The target was a DUF3343 domain-containing protein from Oceanirhabdus.

Target sequence: MDKIYLITFKNTHDAIKGESIANKKNVKVRVMPTPTKITKSCGISLEMNHENMLILKEEIKKEKMNINNIYLIKNGEYISSEIDNI

Starting nanobody, numbered sequentially along the chain: EVQLVESGGGLVQPGGSLRLSCAASGYTNSDYDAGWYRQAPGKGREFVAAIISDGRTLHADSVKGRFTISRDNSKNTVYLQMNSLRAEDTAVYYCAAERFYDDEDPYWGQGTQVTVSS

Here is the predicted structure of the unmutated complex.
């Protein structure tokens, strides 16, 4: 089964810039409200499969994307993931 | 003093359209990122669309292709054009504004009700 990841952002500006980078890299992402299981605040998140997460991983490590956290979605749960372990 | 006033909500049939407006005072659009959020009964408030100071936009996947956020800086107003409305779009819609460099909570409007029903 293909793994699904969620990238969260601290603010709207970072989320929009992150989505812009995904588009430039031809990475298919879904823009999602951040799940209430993760945060009580209204947040913006990007959801993508593992292959696309690997592409964005490189942009995050180059500091071209400012993110808050990364989660693996497994059985309806959100498991915090360190970027180096992806 | 920043104030946000939403308008344009109402009752509409499925497949219909509405245009929401968010009139701002106490700031200029170039100083703030703006967004639309919605809250259905018994649910949390969720992101719908945003527009930042440089004009880039973002739409939640559930409304992409149907809703369009836009801004008219001359009127200090942010819009949400809502097409192909569905029952699941029924919610109170809130306008929000936040400064790019501040860690302060967003300013929120009072909300405007959108009801999509036969």
């Amino acid at each position: 089964m293909d793994k699904i990841y969620l990238i969260t952002f601290k603010n709207t500006h970072d989320a929009i810039k992150g989505e812009s980078i995904a588009n430039k890299k031809n990475v298919k992402v879904r823009v999602m409200p951040t799940p209430t299981k993760i945060t009580k605040s209204c947040g913006i998140s990007l959801e993508m499969n593992h292959e696309n997460m690997l592409i964005l991983k490189e942009e995050i490590k180059k500091e071209k994307m400012n993110i808050n956290n990364i989660y693996l979605i497994k059985n309806g749960e959100y498991i915090s993931s360190e970027i180096d372990n992806i | 003093e920043v104030q946000l006033v939403e308008s344009g909500g109402g009752l509409v049939q499925p497949g219909g359209s509405l245009r929401l407006s968010c009139a701002a005072s106490g700031y200029t659009n170039s100083d703030y990122d703006a967004g639309w959020y919605r809250q259905a009964p018994g649910k949390g408030r969720e992101f719908v669309a945003a527009i930042i100071s440089d004009g880039r936009t973002l739409h939640a996947d559930s409304v992409k292709g149907r809703f369009t956020i836009s801004r008219d800086n001359s009127k200090n107003t942010v819009y949400l054009q809502m097409n192909s409305l569905r029952a699941e779009d029924t919610a109170v819609y809130y306008c929000a504004a936040e400064r790019f460099y501040d860690d302060e909570d967003p300013y929120w409007g009072q909300g405007t009700q959108v009801t999509v029903s036969s």

All structures and binding effects described here were computed, and none was measured.

## Design 1

D33N+L58I+F100I made computed binding go down sharply from the starting design. In the original binder, Leu58 had rested against the target's Ala15, Ile16, Glu19 and Val31, while Phe100 lay against target His13 and Asp33 grazed it. The variant could not be placed reliably on the target, so its contacts could not show which edit did the damage.

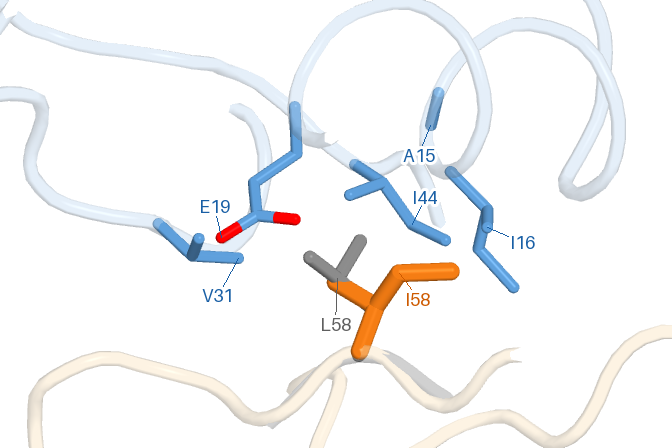
L58I overlaid on the earlier pose, with the old side chain in gray, the new one in orange, and target Ala15, Ile16, Glu19, Val31 and Ile44 in blue. The close-ups each come from a single predicted structure, whose polar contacts are dashed; only those that persist from model to model count as bonds in the text.

## Design 2

D33G+A50P, also made from the starting design, was predicted to be strongly deleterious. Both binder residues had made only light contact, Asp33 with target His13 and Ala50 with target Thr12 and Ile16. No dependable binding mode emerged. Glycine loosens a backbone and proline constrains it, so a change in the binder's own shape may have mattered more than those contacts.

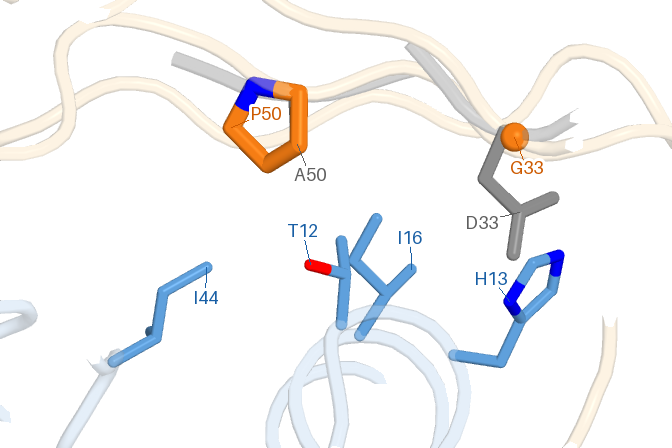
A50P and D33G beside target Thr12, His13, Ile16 and Ile44.

## Design 3

With D33T+E98Y, predicted affinity fell far below that of the start. Glu98, in the binder's CDR3, had hydrogen-bonded to both the backbone and the side chain of target Thr12. A bulky tyrosine would be unlikely to reproduce that carboxylate geometry. However, the variant's position was uncertain, and the edit to binder Asp33 could also have contributed.

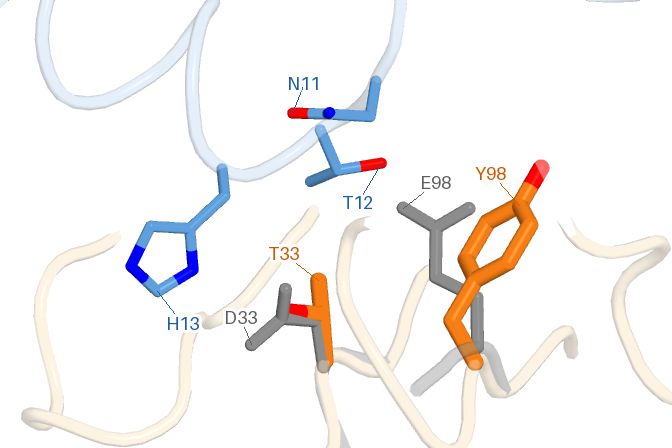
E98Y and D33T overlaid on the earlier pose, near target Asn11, Thr12 and His13.

## Design 4

R56S+F100W was predicted to be neutral, and the starting design was kept. Binder Arg56 had leaned on target Ile16 and hydrogen-bonded to Ser20, but it also sat near the like charge of target Lys17. Serine only brushed Ile16, so relief from repulsion may have offset the lost contacts. The binder's Trp100 lay against target His13 as phenylalanine had, suggesting room for a different aromatic ring.

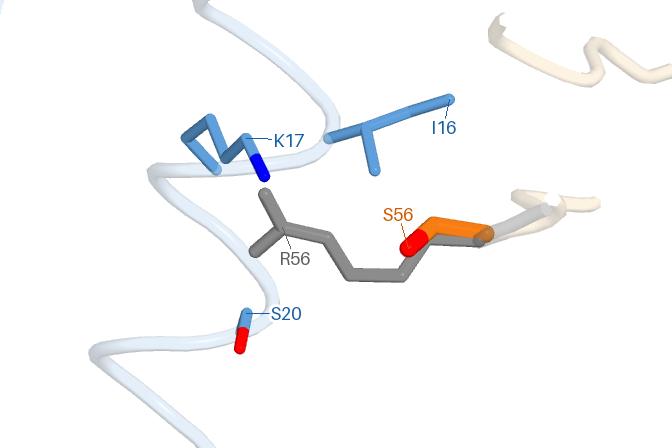
R56S with target Ile16, Lys17 and Ser20.

## Design 5

D33N+T57P+F100L produced a large predicted loss relative to the start. Binder Asn33 settled against target Thr12, but Leu100 did not hold target His13, and Pro57 gave up a faint contact with target Ile16. Elsewhere, binder Leu58 reached target Ile44, while binder Phe47 left target Val31 and the Arg56 hydrogen bond to target Ser20 disappeared. Proline may have distorted CDR2, adding to the cost of the missing ring.

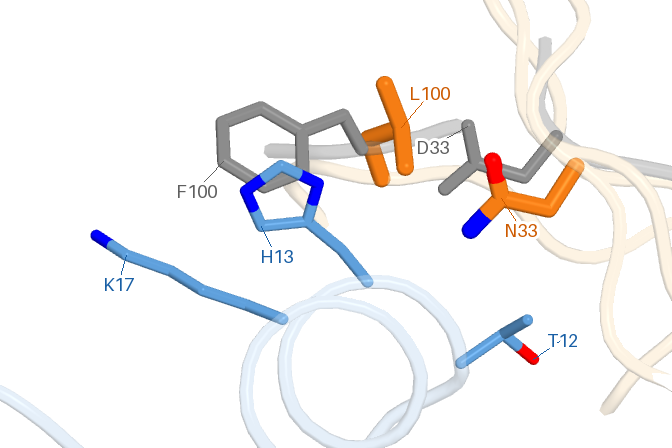
D33N and F100L near target Thr12, His13 and Lys17.

## Design 6

After I52Q+E98T, predicted affinity decreased steeply from the start. The edits removed the binder's hydrophobic Ile52, which had covered target His13 and Ile16, and the glutamate that bonded to target Thr12. Threonine was probably too short to replace those hydrogen bonds, though there was no trustworthy complex in which to check.

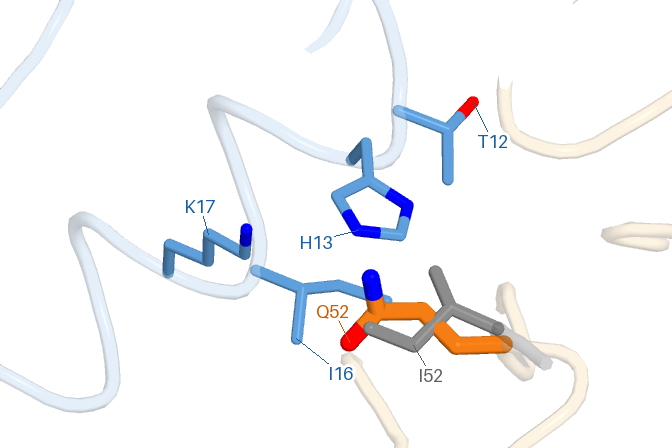
I52Q overlaid on the earlier pose, with target Thr12, His13, Ile16 and Lys17.

## Design 7

I52V+R56L+F100N was predicted to be deleterious, leaving the start as the best design so far. Binder Val52 kept target Ile16 but no longer lay against His13, and Asn100 made no lasting contact. Binder Leu56 met target Ile16 and Lys17 but could not hydrogen-bond to Ser20. Uncovering His13 from two binder positions at once was a plausible cause.

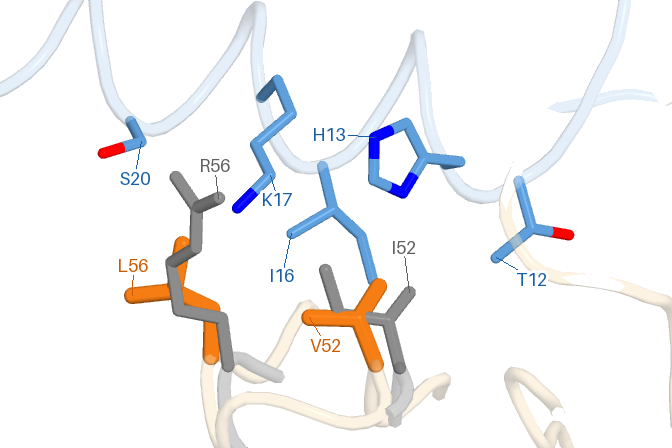
R56L and I52V alongside target Thr12, His13, Ile16, Lys17 and Ser20.

## Design 8

With I52R+T57N, predicted affinity rose, and this became the best design so far. Binder Arg52 lay against target His13 and Ile16 as isoleucine had, presumably through the hydrocarbon part of its side chain. Binder Asn57, like the threonine before it, only skimmed Ile16. Binder Glu98 gained closer packing against target Thr12, but otherwise the contacts did little to explain the improvement.

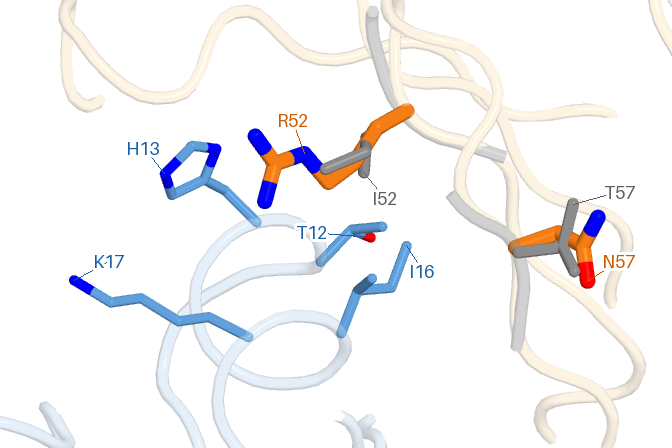
I52R and T57N with target Thr12, His13, Ile16 and Lys17.

## Design 9

R52N+L58I+F100Y brought a large predicted gain over design 8, and all three edits were carried forward along with Asn57. Binder Ile58 kept target Ile16, Glu19 and Val31 and exchanged Ala15 for Ile44, suggesting that its branching suited this largely hydrophobic patch. Binder Tyr100 maintained the ring contact with target His13, whereas the shorter Asn52 only grazed target Ile16.

Binder Asp33 also closed in on target His13, and binder Arg56 on target Ser20. No single edit could be credited. L58I had also been part of design 1, so it did not guarantee a predicted gain.

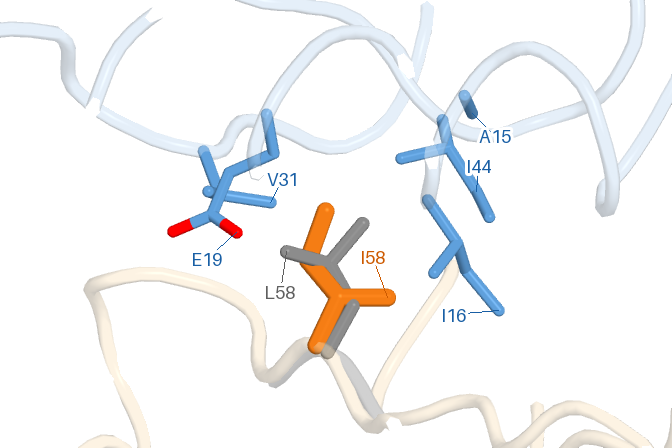
L58I among target Ala15, Ile16, Glu19, Val31 and Ile44.

## Design 10

N52G+I58D+Y100F sent computed binding down a long way from design 9. No reliable complex was obtained, but binder Asp58 was the likeliest culprit. In the previous arrangement, it would have put a negative charge among target Ile16, Val31 and Ile44, close to the acidic Glu19. Phenylalanine at binder position 100 had already been compatible with target His13, while Gly52 may have loosened CDR2.

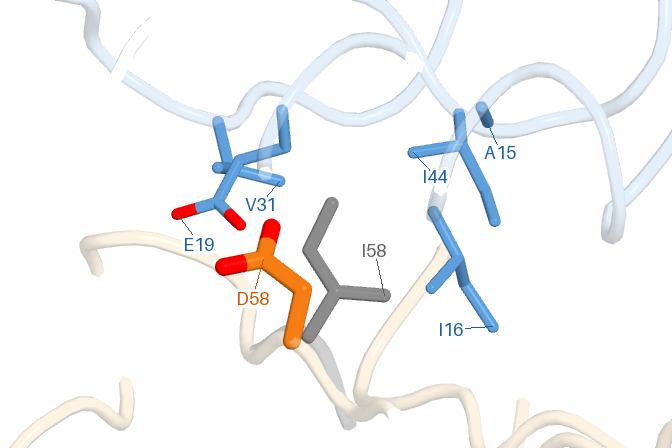
I58D overlaid on the earlier pose, among target Ala15, Ile16, Glu19, Val31 and Ile44.

## Design 11

R56S+I58G was predicted to be strongly deleterious compared with design 9. Glycine left no side chain to fill the target patch that binder Ile58 had occupied, and serine lacked arginine's reach toward target Ser20. The variant found no convincing placement. Because R56S had been tolerated in design 4, albeit with different neighbours, suspicion fell mainly on I58G.

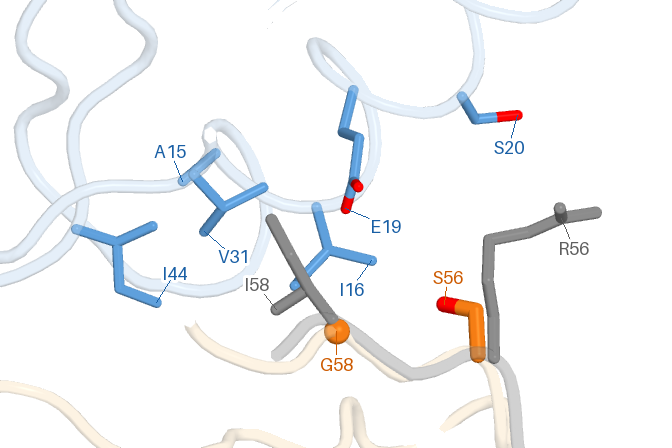
I58G and R56S with target Ala15, Ile16, Glu19, Ser20, Val31 and Ile44.

## Design 12

When I51M+Y100R was applied to design 9, predicted affinity decreased. Binder Met51 stayed at the fringe of target Ile16, as isoleucine had, but Arg100 hardly reached target His13. Binder Asp33 also eased away from His13, and Arg56 from target Ser20. New contacts from binder Asn52 to target Ile16 and from binder Glu98 to target Asn11 apparently did not make up for this.

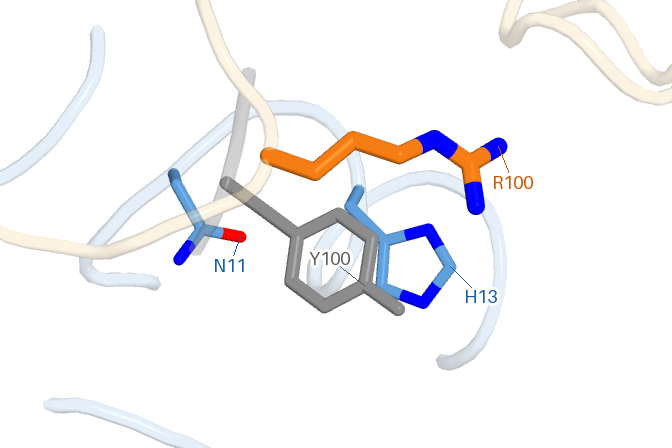
Y100R beside target Asn11 and His13.

## Design 13

I58L+E98F gave a large predicted loss against design 9. The variant's binding mode was unresolved, but leucine at binder position 58 had been accommodated in the start and in design 8. That pointed toward binder Phe98, whose side chain could form neither of glutamate's hydrogen bonds to target Thr12. Reverting Ile58 may have added to the cost.

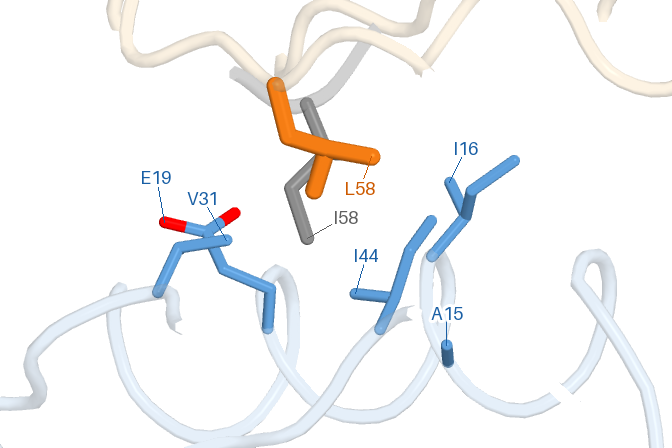
I58L with target Ala15, Ile16, Glu19, Val31 and Ile44.

## Design 14

With I51K+Y100E, computed binding went down from design 9. Binder Lys51 remained marginal to target Ile16, and Glu100 only brushed target His13. Binder Asp33 traded its packing on His13 for a hydrogen bond to that residue's backbone. Binder Tyr37 and Asn52 gained contact with target Cys42 and Ile16, respectively, while Arg56 lost its packing on target Ser20. Designs with either charge at position 100 had now fared worse, suggesting that the missing ring was the problem.

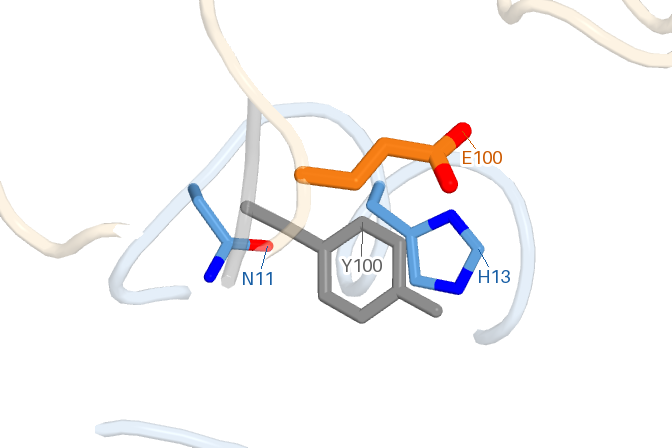
Y100E beside target Asn11 and His13.

## Design 15

R56G+H59Y+Y101D made predicted affinity fall sharply from design 9. Binder Gly56 lost arginine's hold on target Ser20 and scarcely met Ile16. Binder position 59 still only grazed target Val31, and position 101 had no consistent contact before or after. A salt bridge appeared between binder Lys64 and target Glu19, and binder Asn52 met target Ile16, but Asp33 slipped off target His13. Lost arginine contacts or altered loop conformations could have accounted for the result.

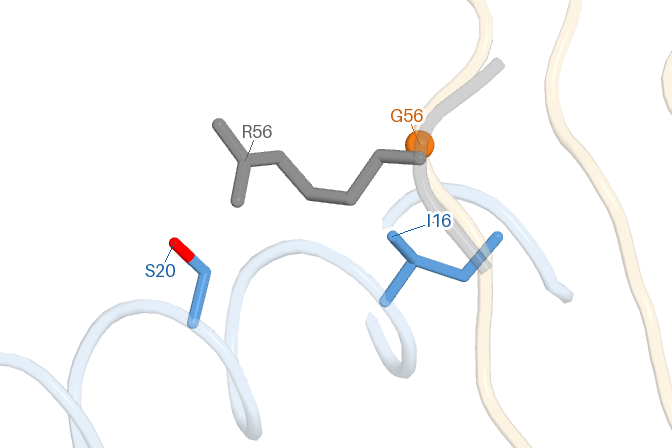
R56G near target Ile16 and Ser20.

## Design 16

N52Q+Y100M was predicted to be deleterious relative to design 9. The binder's longer Gln52 lay against target His13 and Ile16 and hydrogen-bonded to His13, but Met100 made no stable contact. Binder Asp33 also lost its packing on target His13, as did Arg56 on target Ile16 and Ser20. The new hydrogen bond seemed insufficient to replace the ring and the packing lost with it.

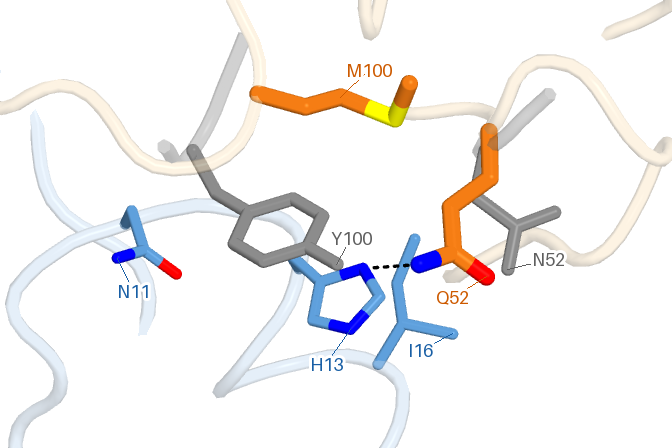
N52Q and Y100M with target Asn11, His13 and Ile16.

## Design 17

D33E+Y100K led to a predicted loss, and design 9 was retained. Binder Glu33 preserved both aspartate's charge and its contacts with target Thr12 and His13, whereas Lys100 made only glancing contact with His13. Removing the aromatic ring was again the simpler explanation, although a cost from the longer acid could not be excluded.

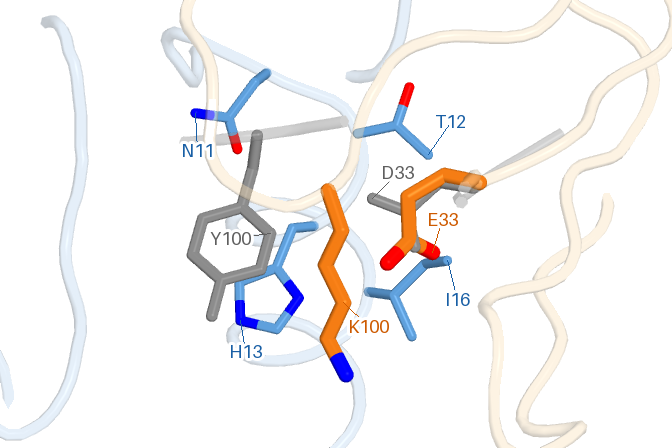
D33E and Y100K near target Asn11, Thr12, His13 and Ile16.

## Final design and target preferences

Design 9 was the best overall, differing from the start by I52N+T57N+L58I+F100Y. Its predicted affinity was far higher, and its interface was modelled with confidence.

Final sequence: EVQLVESGGGLVQPGGSLRLSCAASGYTNSDYDAGWYRQAPGKGREFVAAINSDGRNIHADSVKGRFTISRDNSKNTVYLQMNSLRAEDTAVYYCAAERYYDDEDPYWGQGTQVTVSS

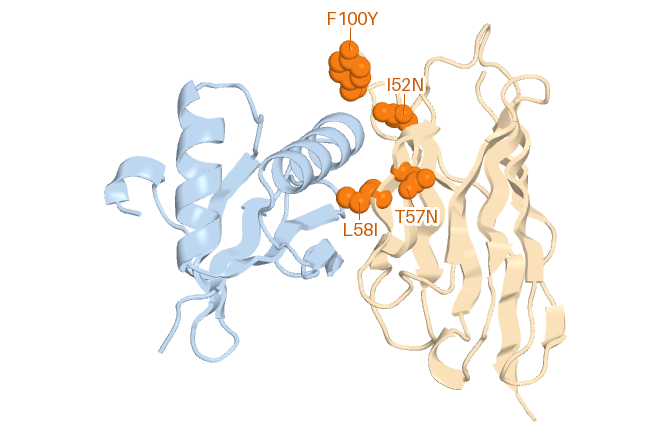
The whole final complex, with the target in pale blue, the binder in pale orange, and side chains that differ from the start as orange spheres.

The predictions favored a branched hydrophobic residue at binder position 58, with isoleucine in the best design meeting target Ile16, Glu19, Val31 and Ile44. They also favored an aromatic ring at binder position 100 against target His13, Glu98 hydrogen-bonded to target Thr12, and Asp33 beside both of those target residues. Binder Arg56 contacted target Ile16 and Ser20, though serine was tolerated in one combination. Position 52 appeared not to need extensive contact.

The binder's framework supplied the rest of the interface and was never varied. Its Phe47 covered target Val31, Pro33 and Ile44, and its Asp61 formed a salt bridge with target Arg30 and a backbone hydrogen bond with Val31. Binder Tyr37 and Glu46 met target Gly43 and Pro33, respectively.

The predictions disfavored designs with aspartate or glycine at binder position 58, a nonaromatic residue at 100, a replacement for Glu98 or Asp33, or a new glycine or proline in CDR1 or CDR2. Since every design combined several edits, these preferences were inferred from patterns across designs.